Interviewer: What is the target, and where does the antibody sit?

Designer: The target is cholera enterotoxin subunit B, and the site is a face of beta strands with their adjoining loops. Binding is judged from modelled interfaces, so structures and outcomes alike are computed, not measured.

Interviewer: The target sequence is: MIKLKFGVFFTVLLSSAYAHGTPQNITDLCAEYHNTQIYTLNDKIFSYTESLAGKREMAIITFKNGAIFQVEVPGSQHIDSQKKAIERMKDTLRIAYLTEAKVEKLCVWNNKTPHAIAAISMAN

The starting antibody Fv is: VH: QVQLVQSGAEVKKPGASVKVSCKAFGYTFDFHTVHWVRQAPGQGLEWVGWIIIFNGHTNYAQKFQGRVTMTRDTSISTAYMELSRLRSDDTAVYYCARAGGWDLEQLIWGQGTMVTVSS VL: DIQMTQSPSSVSASVGDRVTIACRASESVINFLNWYQQRPGKAPQLLIYAASKLKSGVPSRFSGSGSGTDFTLTINSLQPEDFATYYCQQGYGGHGTFGGGTKLEIK

Predicted complex (target, then binder):
Amino acid sequence: MIKLKFGVFFTVLLSSAYAHGTPQNITDLCAEYHNTQIYTLNDKIFSYTESLAGKREMAIITFKNGAIFQVEVPGSQHIDSQKKAIERMKDTLRIAYLTEAKVEKLCVWNNKTPHAIAAISMAN
Amino acid sequence: QVQLVQSGAEVKKPGASVKVSCKAFGYTFDFHTVHWVRQAPGQGLEWVGWIIIFNGHTNYAQKFQGRVTMTRDTSISTAYMELSRLRSDDTAVYYCARAGGWDLEQLIWGQGTMVTVSS
Amino acid sequence: DIQMTQSPSSVSASVGDRVTIACRASESVINFLNWYQQRPGKAPQLLIYAASKLKSGVPSRFSGSGSGTDFTLTINSLQPEDFATYYCQQGYGGHGTFGGGTKLEIK
């Protein structure tokens, strides 16, 4: 049983099954992948926007400091388990927004514009 | 090729309004936040507010709340700042600036727009 | 709004000197603190972001430190082109508040 030191985190679109060991926190998990970085927010989601319109079939979250992040649109590069994880991430973000939960950290893909959420941690 | 081009200098009388434009080139306008910053002659930098281009949400500095309106037109990749009930101490250079996420390596400033408020 | 207090308001120094400029936030901004250089008649230029990260192309004589409420910009071995005004800015509290500025002048 692995206890999280800084609260609960959710992993989306990250797949690692190897000898690297189990990450102890979102920062270590994020570091196992190329093109990622950690954002420390310690704040609630300022706005949540979800669109089904054409080129903007995506979810966008923002923070009070003006930071903006996306959840990627599922595409042909994603296998079914990743597509389900994307939908779960949107569910998680909607809940976090509606409950005004404090987002501690985000792991993001920094090769996307806006930076795309790969994992989230929330702490009391 | 990434740049922000602002509208030209304006001279206004007290009580009027001014609307400054900021046109974006060379990047996806919708996916960034635009900040507005002003600087009165001989004075420091003063943050006015930001607009999240994707959804149009704004956040204004307290002293400008009620006098400033920030908008955008994504069809022409242009952000706007309108300041109403102008007074002489609103005389300043007004800058737009692109920011997004944490990656300030890509911070870009417009050239500035001088707004002069005088009788 | 988070208030940013910058000190000193001006400094006189000679080429080769080391200068330290302080910035204090009224509440924690974690490491969301930026430093800008502004030469007369020019738009501000970013030097440092996230308290200590040097923007590409900025000389290594510039460094930033601090977290929470207290931050420092240090310029080692001043050069003639470093005589300018320096601003801190917090990017945490929803409003991007600037410090009052520090004018660095030739002694």

Numbering is sequential along each chain. How does the first trial, heavy Ile52→Leu/Gly101→Leu, fare?

Designer: Heavy Ile52 rests against target Thr62, and heavy Gly101 grazes target Ala67. Predicted affinity falls sharply, so the starting design remains the template, our best so far. No reliable pose emerges. Crowding is possible, but neither substitution can be blamed alone.

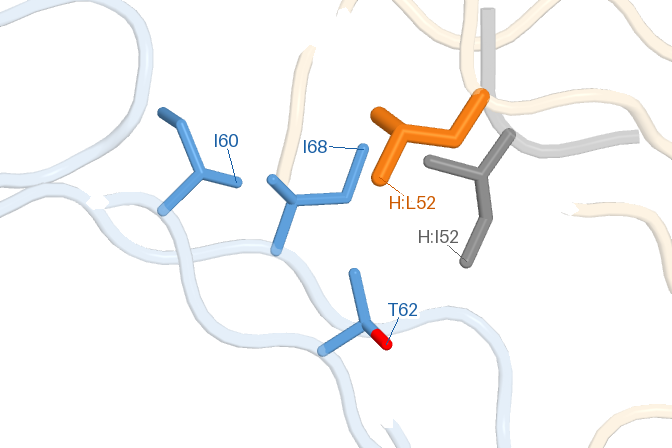
Heavy Ile52→Leu, old side chain gray and new one orange, with target Ile60, Thr62 and Ile68 in blue. The close-ups each come from a single predicted structure, whose polar contacts are dashed; the discussion ignores those that don't recur across predictions.

Interviewer: What about heavy Trp50→Glu?

Designer: This CDR-H2 tryptophan lies against target Lys64, Asn65 and Gly66. The variant scores far below the template and cannot be placed with confidence. Glutamate probably lacks the broad surface needed to cover that turn.

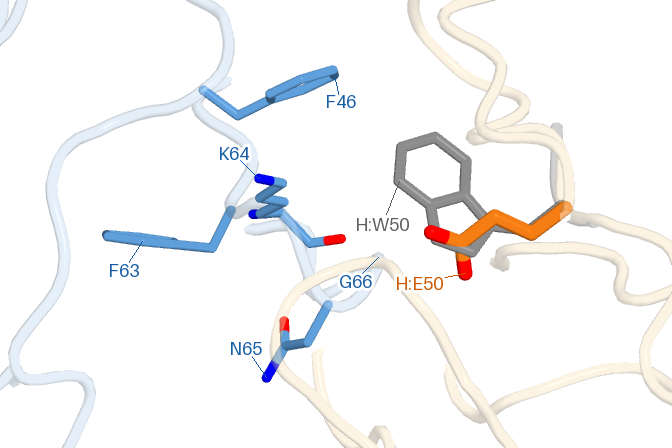
Heavy Trp50→Glu, laid onto the template's pose, with target Phe46 and Phe63 through Gly66.

Interviewer: And heavy Phe31→Tyr/Asn55→Thr?

Designer: Heavy Phe31 nestles against target Met58, Thr113 and Pro114, while heavy Asn55 hydrogen-bonds to target Ser47. This is a poorer predicted binder, and its pose is uncertain. An added hydroxyl in a largely nonpolar patch or a lost hydrogen bond could be responsible.

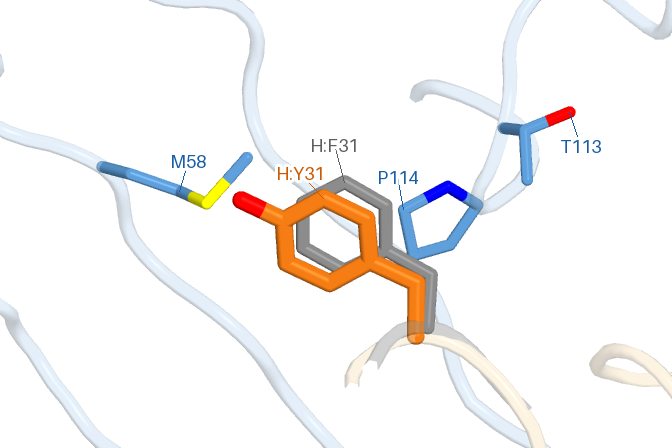
Heavy Phe31→Tyr beside target Met58, Thr113 and Pro114.

Interviewer: What does heavy Trp50→Ser do?

Designer: It replaces the ring covering target Lys64 through Gly66. Predicted affinity falls steeply, with no dependable pose. Since neutral serine fares badly just as glutamate does, the missing ring is a likelier cause than charge alone.

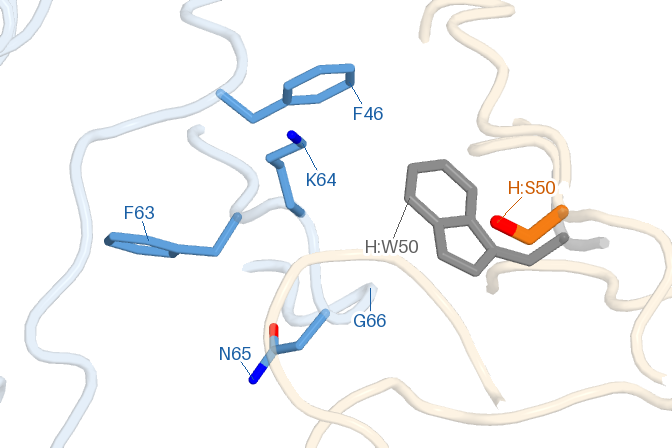
Heavy Trp50→Ser with target Phe46 and Phe63 through Gly66.

Interviewer: How about heavy Phe31→Gln/light Tyr92→Asn?

Designer: Heavy Phe31 meets target Met58, Thr113 and Pro114, and light Tyr92 just brushes target Asn42. The pair makes a much poorer predicted binder, whose contacts cannot be read reliably. Trading aromatic rings for polar amides may cost packing, though each substitution's share is unknown.

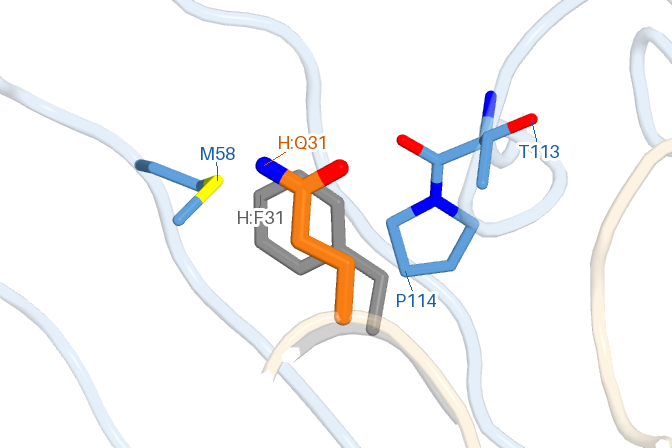
Heavy Phe31→Gln near target Met58, Thr113 and Pro114.

Interviewer: What happens with heavy His57→Leu?

Designer: The histidine, in CDR-H2, leans on target Phe46. Predicted affinity rises, and this variant becomes the template. Leucine keeps that contact, while heavy Asp30 gains packing against target Arg56, and heavy Thr33 against target Gly66. A nonpolar side chain plausibly suits the phenyl ring better than polar histidine does.

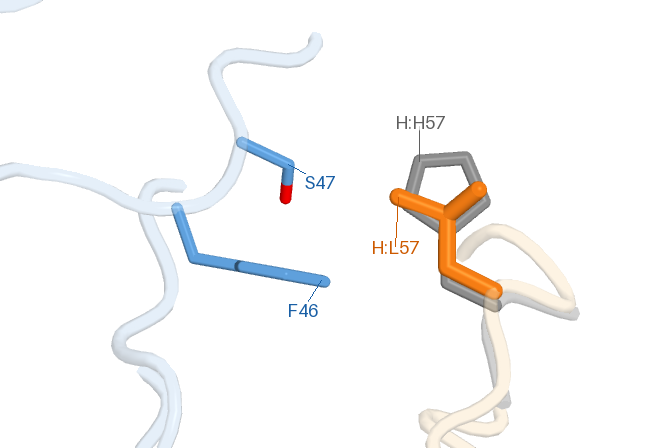
Heavy His57→Leu with target Phe46 and Ser47.

Interviewer: And heavy Phe54→Ile?

Designer: In the template, this ring spans target Thr49, Met58 and Ile60. The substitution gives a poorer predicted binder. Isoleucine only skims target Ile60 and Ile68. Although heavy Ile52 now reaches target Phe46, heavy Asp30 loses its salt bridge and packing with target Arg56, and heavy Thr33 its packing with target Gly66. The shorter, branched side chain seems unable to bridge the strands, which may shift the neighboring loop.

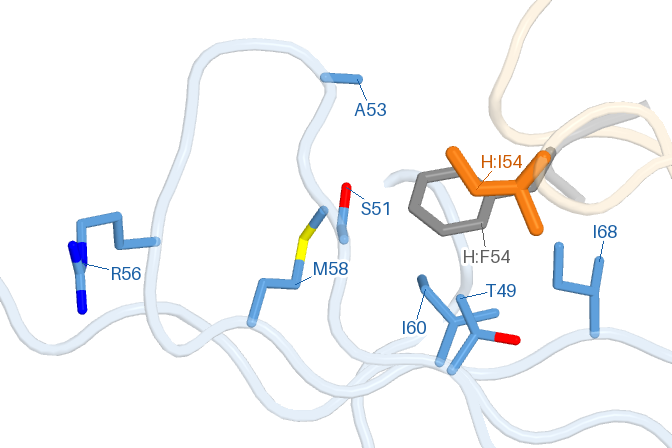
Heavy Phe54→Ile among target Thr49, Arg56, Met58, Ile60 and Ile68.

Interviewer: What comes of light Gly91→Asp?

Designer: This CDR-L3 glycine makes only glancing contact with target Asn65. Predicted affinity is essentially unchanged, so the template keeps glycine. Aspartate's contact is just as faint, suggesting that its charge finds no partner.

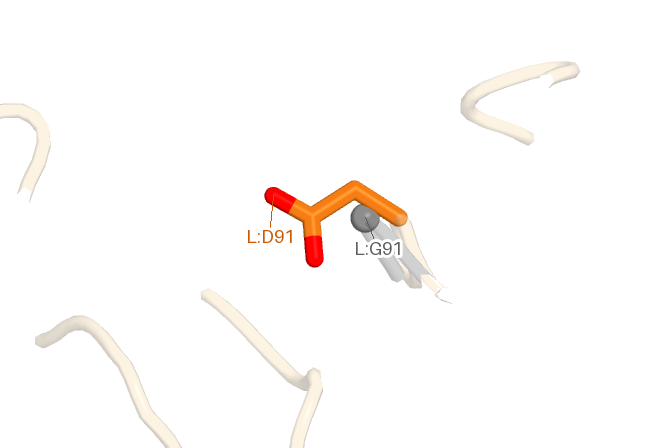
Light Gly91→Asp, with no target residue close enough to be drawn.

Interviewer: How does heavy Phe31→Val/Thr33→Ser compare?

Designer: Heavy Phe31 covers target Met58, Thr113 and Pro114, and heavy Thr33 touches target Gly66 and hydrogen-bonds to its backbone. The result scores far below the template. Valine keeps target Thr113 and Pro114 but loses Met58, while serine loses the hydrogen bond and merely grazes target Gly66 and Ile68. Heavy Ile52 gains contact with those two residues, and light Gly91 a backbone hydrogen bond to target Asn65. Those gains apparently cannot offset shrinking both CDR-H1 side chains.

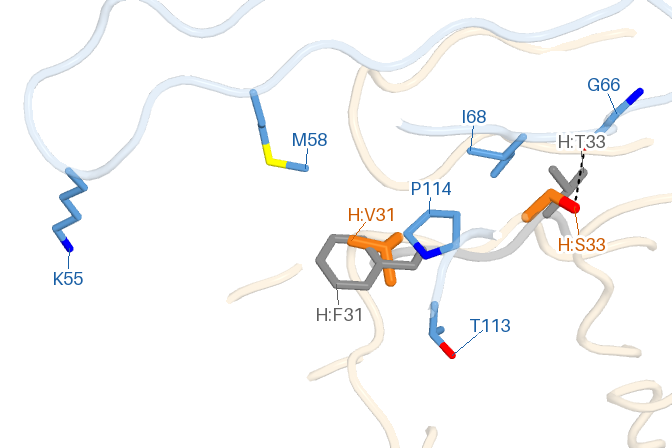
Heavy Phe31→Val/Thr33→Ser with target Met58, Gly66, Ile68, Thr113 and Pro114.

Interviewer: What about heavy Trp102→Ile/light Phe32→Arg?

Designer: Heavy Trp102, in CDR-H3, sits against target Tyr39, and light Phe32, in CDR-L1, against target Thr40. This is a better predicted binder, so both substitutions enter the template. Isoleucine contacts target Gln37, Tyr39 and Phe69, and arginine lies along target Tyr39. Light Ile30 picks up target Thr40, and the backbone of light Gly91 hydrogen-bonds to target Asn65. The loops may fit around the tyrosine more closely, but the credit cannot be divided.

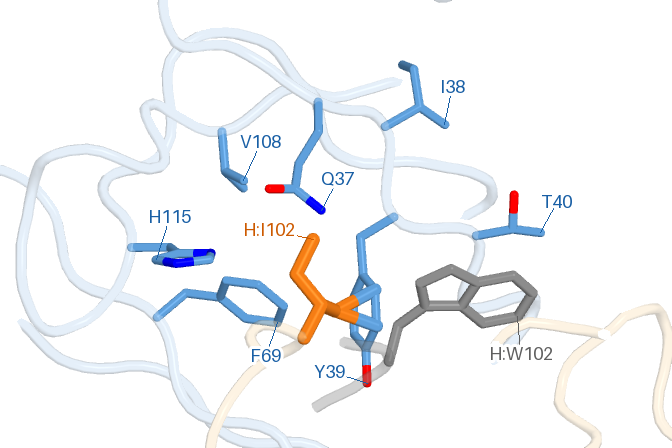
Heavy Trp102→Ile near target Gln37, Tyr39, Phe69 and His115.

Interviewer: And heavy Asn55→Thr on its own?

Designer: The asparagine hydrogen-bonds to target Ser47. With threonine, predicted affinity falls. The bond disappears, leaving marginal contact with target Ser47 and Thr49, probably because threonine's polar group has less reach. That may also contribute to the earlier result with heavy Phe31→Tyr.

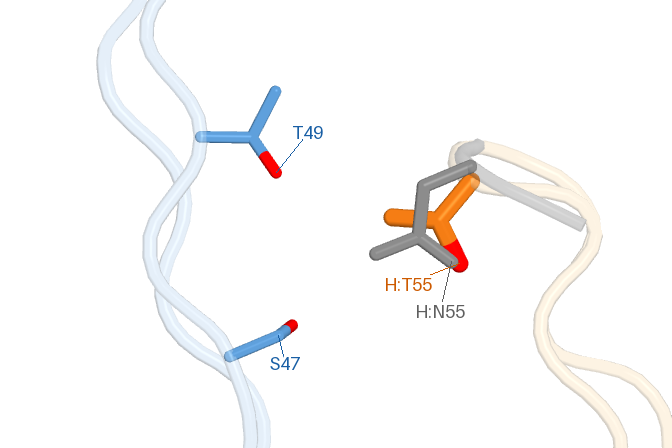
Heavy Asn55→Thr beside target Ser47 and Thr49.

Interviewer: Where does heavy Trp50→His land?

Designer: The tryptophan now covers target Phe46, Lys64, Asn65 and Gly66, and hydrogen-bonds to the backbone of that lysine. Histidine scores below the template. It keeps the hydrogen bond but packs only against target Asn65. Heavy Asn59 gains contact with target Lys64, yet heavy Phe54 loses target Met58, light Ile30 loses target Thr40, and light Gly91 loses its bond to target Asn65. Taken with glutamate and serine, this suggests that the large ring matters beyond its hydrogen bond.

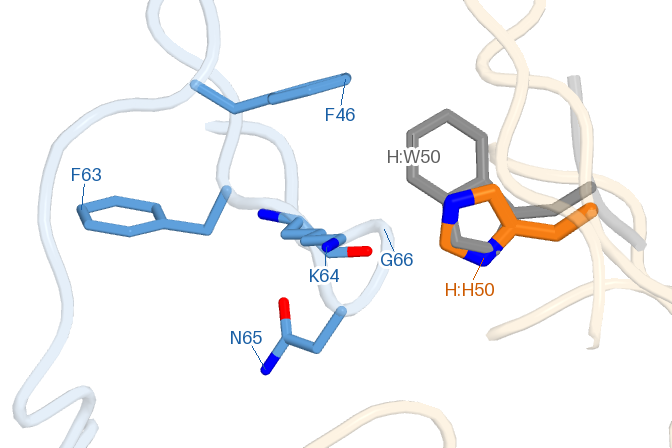
Heavy Trp50→His with target Phe46 and Phe63 through Gly66.

Interviewer: What does light Ile30→Leu do?

Designer: The isoleucine rests on target Thr40. The variant scores about level with the template and is not carried forward. Leucine touches target Asn42 instead, apparently exchanging one contact for a comparable one.

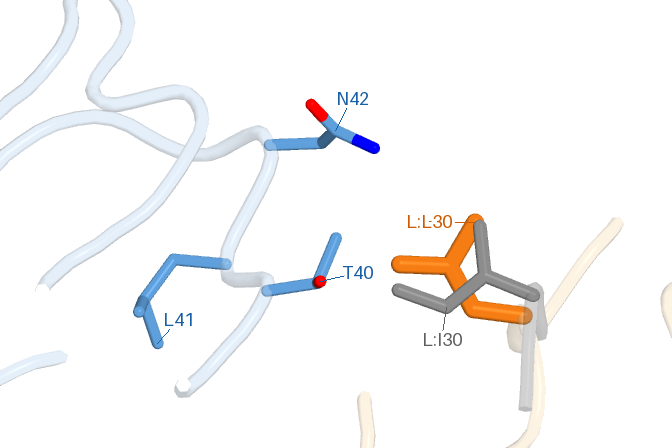
Light Ile30→Leu near target Thr40, Leu41 and Asn42.

Interviewer: And light Arg32→Trp?

Designer: The arginine lies against target Tyr39. Tryptophan scores above the template and is kept. It retains that contact, adds target Leu41 and Ala67, and hydrogen-bonds to the backbone of target Thr40. Light Ile30 also gains target Asn42. The indole probably suits this spot by combining a wide nonpolar face with a hydrogen-bond donor.

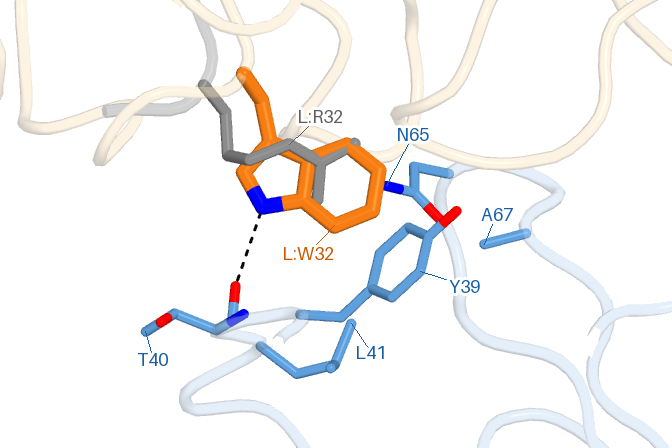
Light Arg32→Trp with target Tyr39, Thr40, Leu41, Asn65 and Ala67.

Interviewer: Which design ranks highest overall?

Designer: The one carrying heavy His57→Leu/Trp102→Ile and light Phe32→Trp relative to the start. It is a far better predicted binder than the starting design, with a confidently modelled interface.

Its sequence is: VH: QVQLVQSGAEVKKPGASVKVSCKAFGYTFDFHTVHWVRQAPGQGLEWVGWIIIFNGLTNYAQKFQGRVTMTRDTSISTAYMELSRLRSDDTAVYYCARAGGIDLEQLIWGQGTMVTVSS VL: DIQMTQSPSSVSASVGDRVTIACRASESVINWLNWYQQRPGKAPQLLIYAASKLKSGVPSRFSGSGSGTDFTLTINSLQPEDFATYYCQQGYGGHGTFGGGTKLEIK

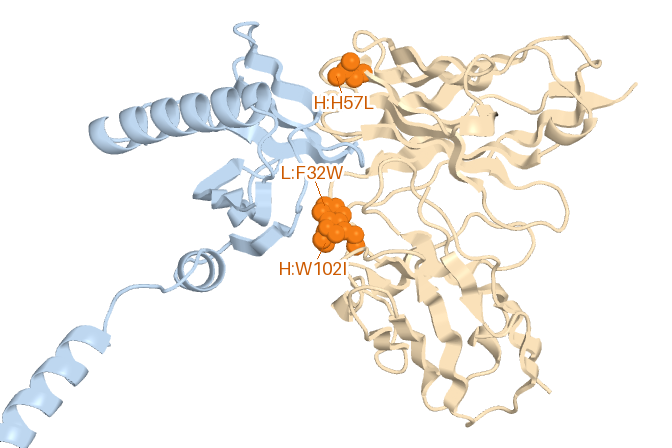
The whole final complex, target pale blue and binder pale orange, with side chains that differ from the start as orange spheres.

Interviewer: So what does this target want from a binder?

Designer: The predictions favor broad aromatic side chains: heavy Trp50 over the target's Lys64 to Gly66 turn, heavy Phe54 across the strands around target Ile60, and light Trp32 beside target Tyr39 and Leu41. They also favor nonpolar leucine at heavy 57 against target Phe46. Heavy Phe31 near target Met58 and heavy Ile102 on target Tyr39 look suitable, though their evidence comes only from paired substitutions.

Polar contacts surround this packing. Heavy Asn55 is preferred to threonine for reaching target Ser47, and the best model retains the heavy Asp30 salt bridge to target Arg56 and the heavy Thr33 hydrogen bond to target Gly66. Light 30 and 91 tolerate the substitutions tried. The predictions argue against shrinking the rings at heavy 50 and 54, shortening the polar reach at heavy 55, trimming heavy 31 and 33 together, or placing leucine at both heavy 52 and 101.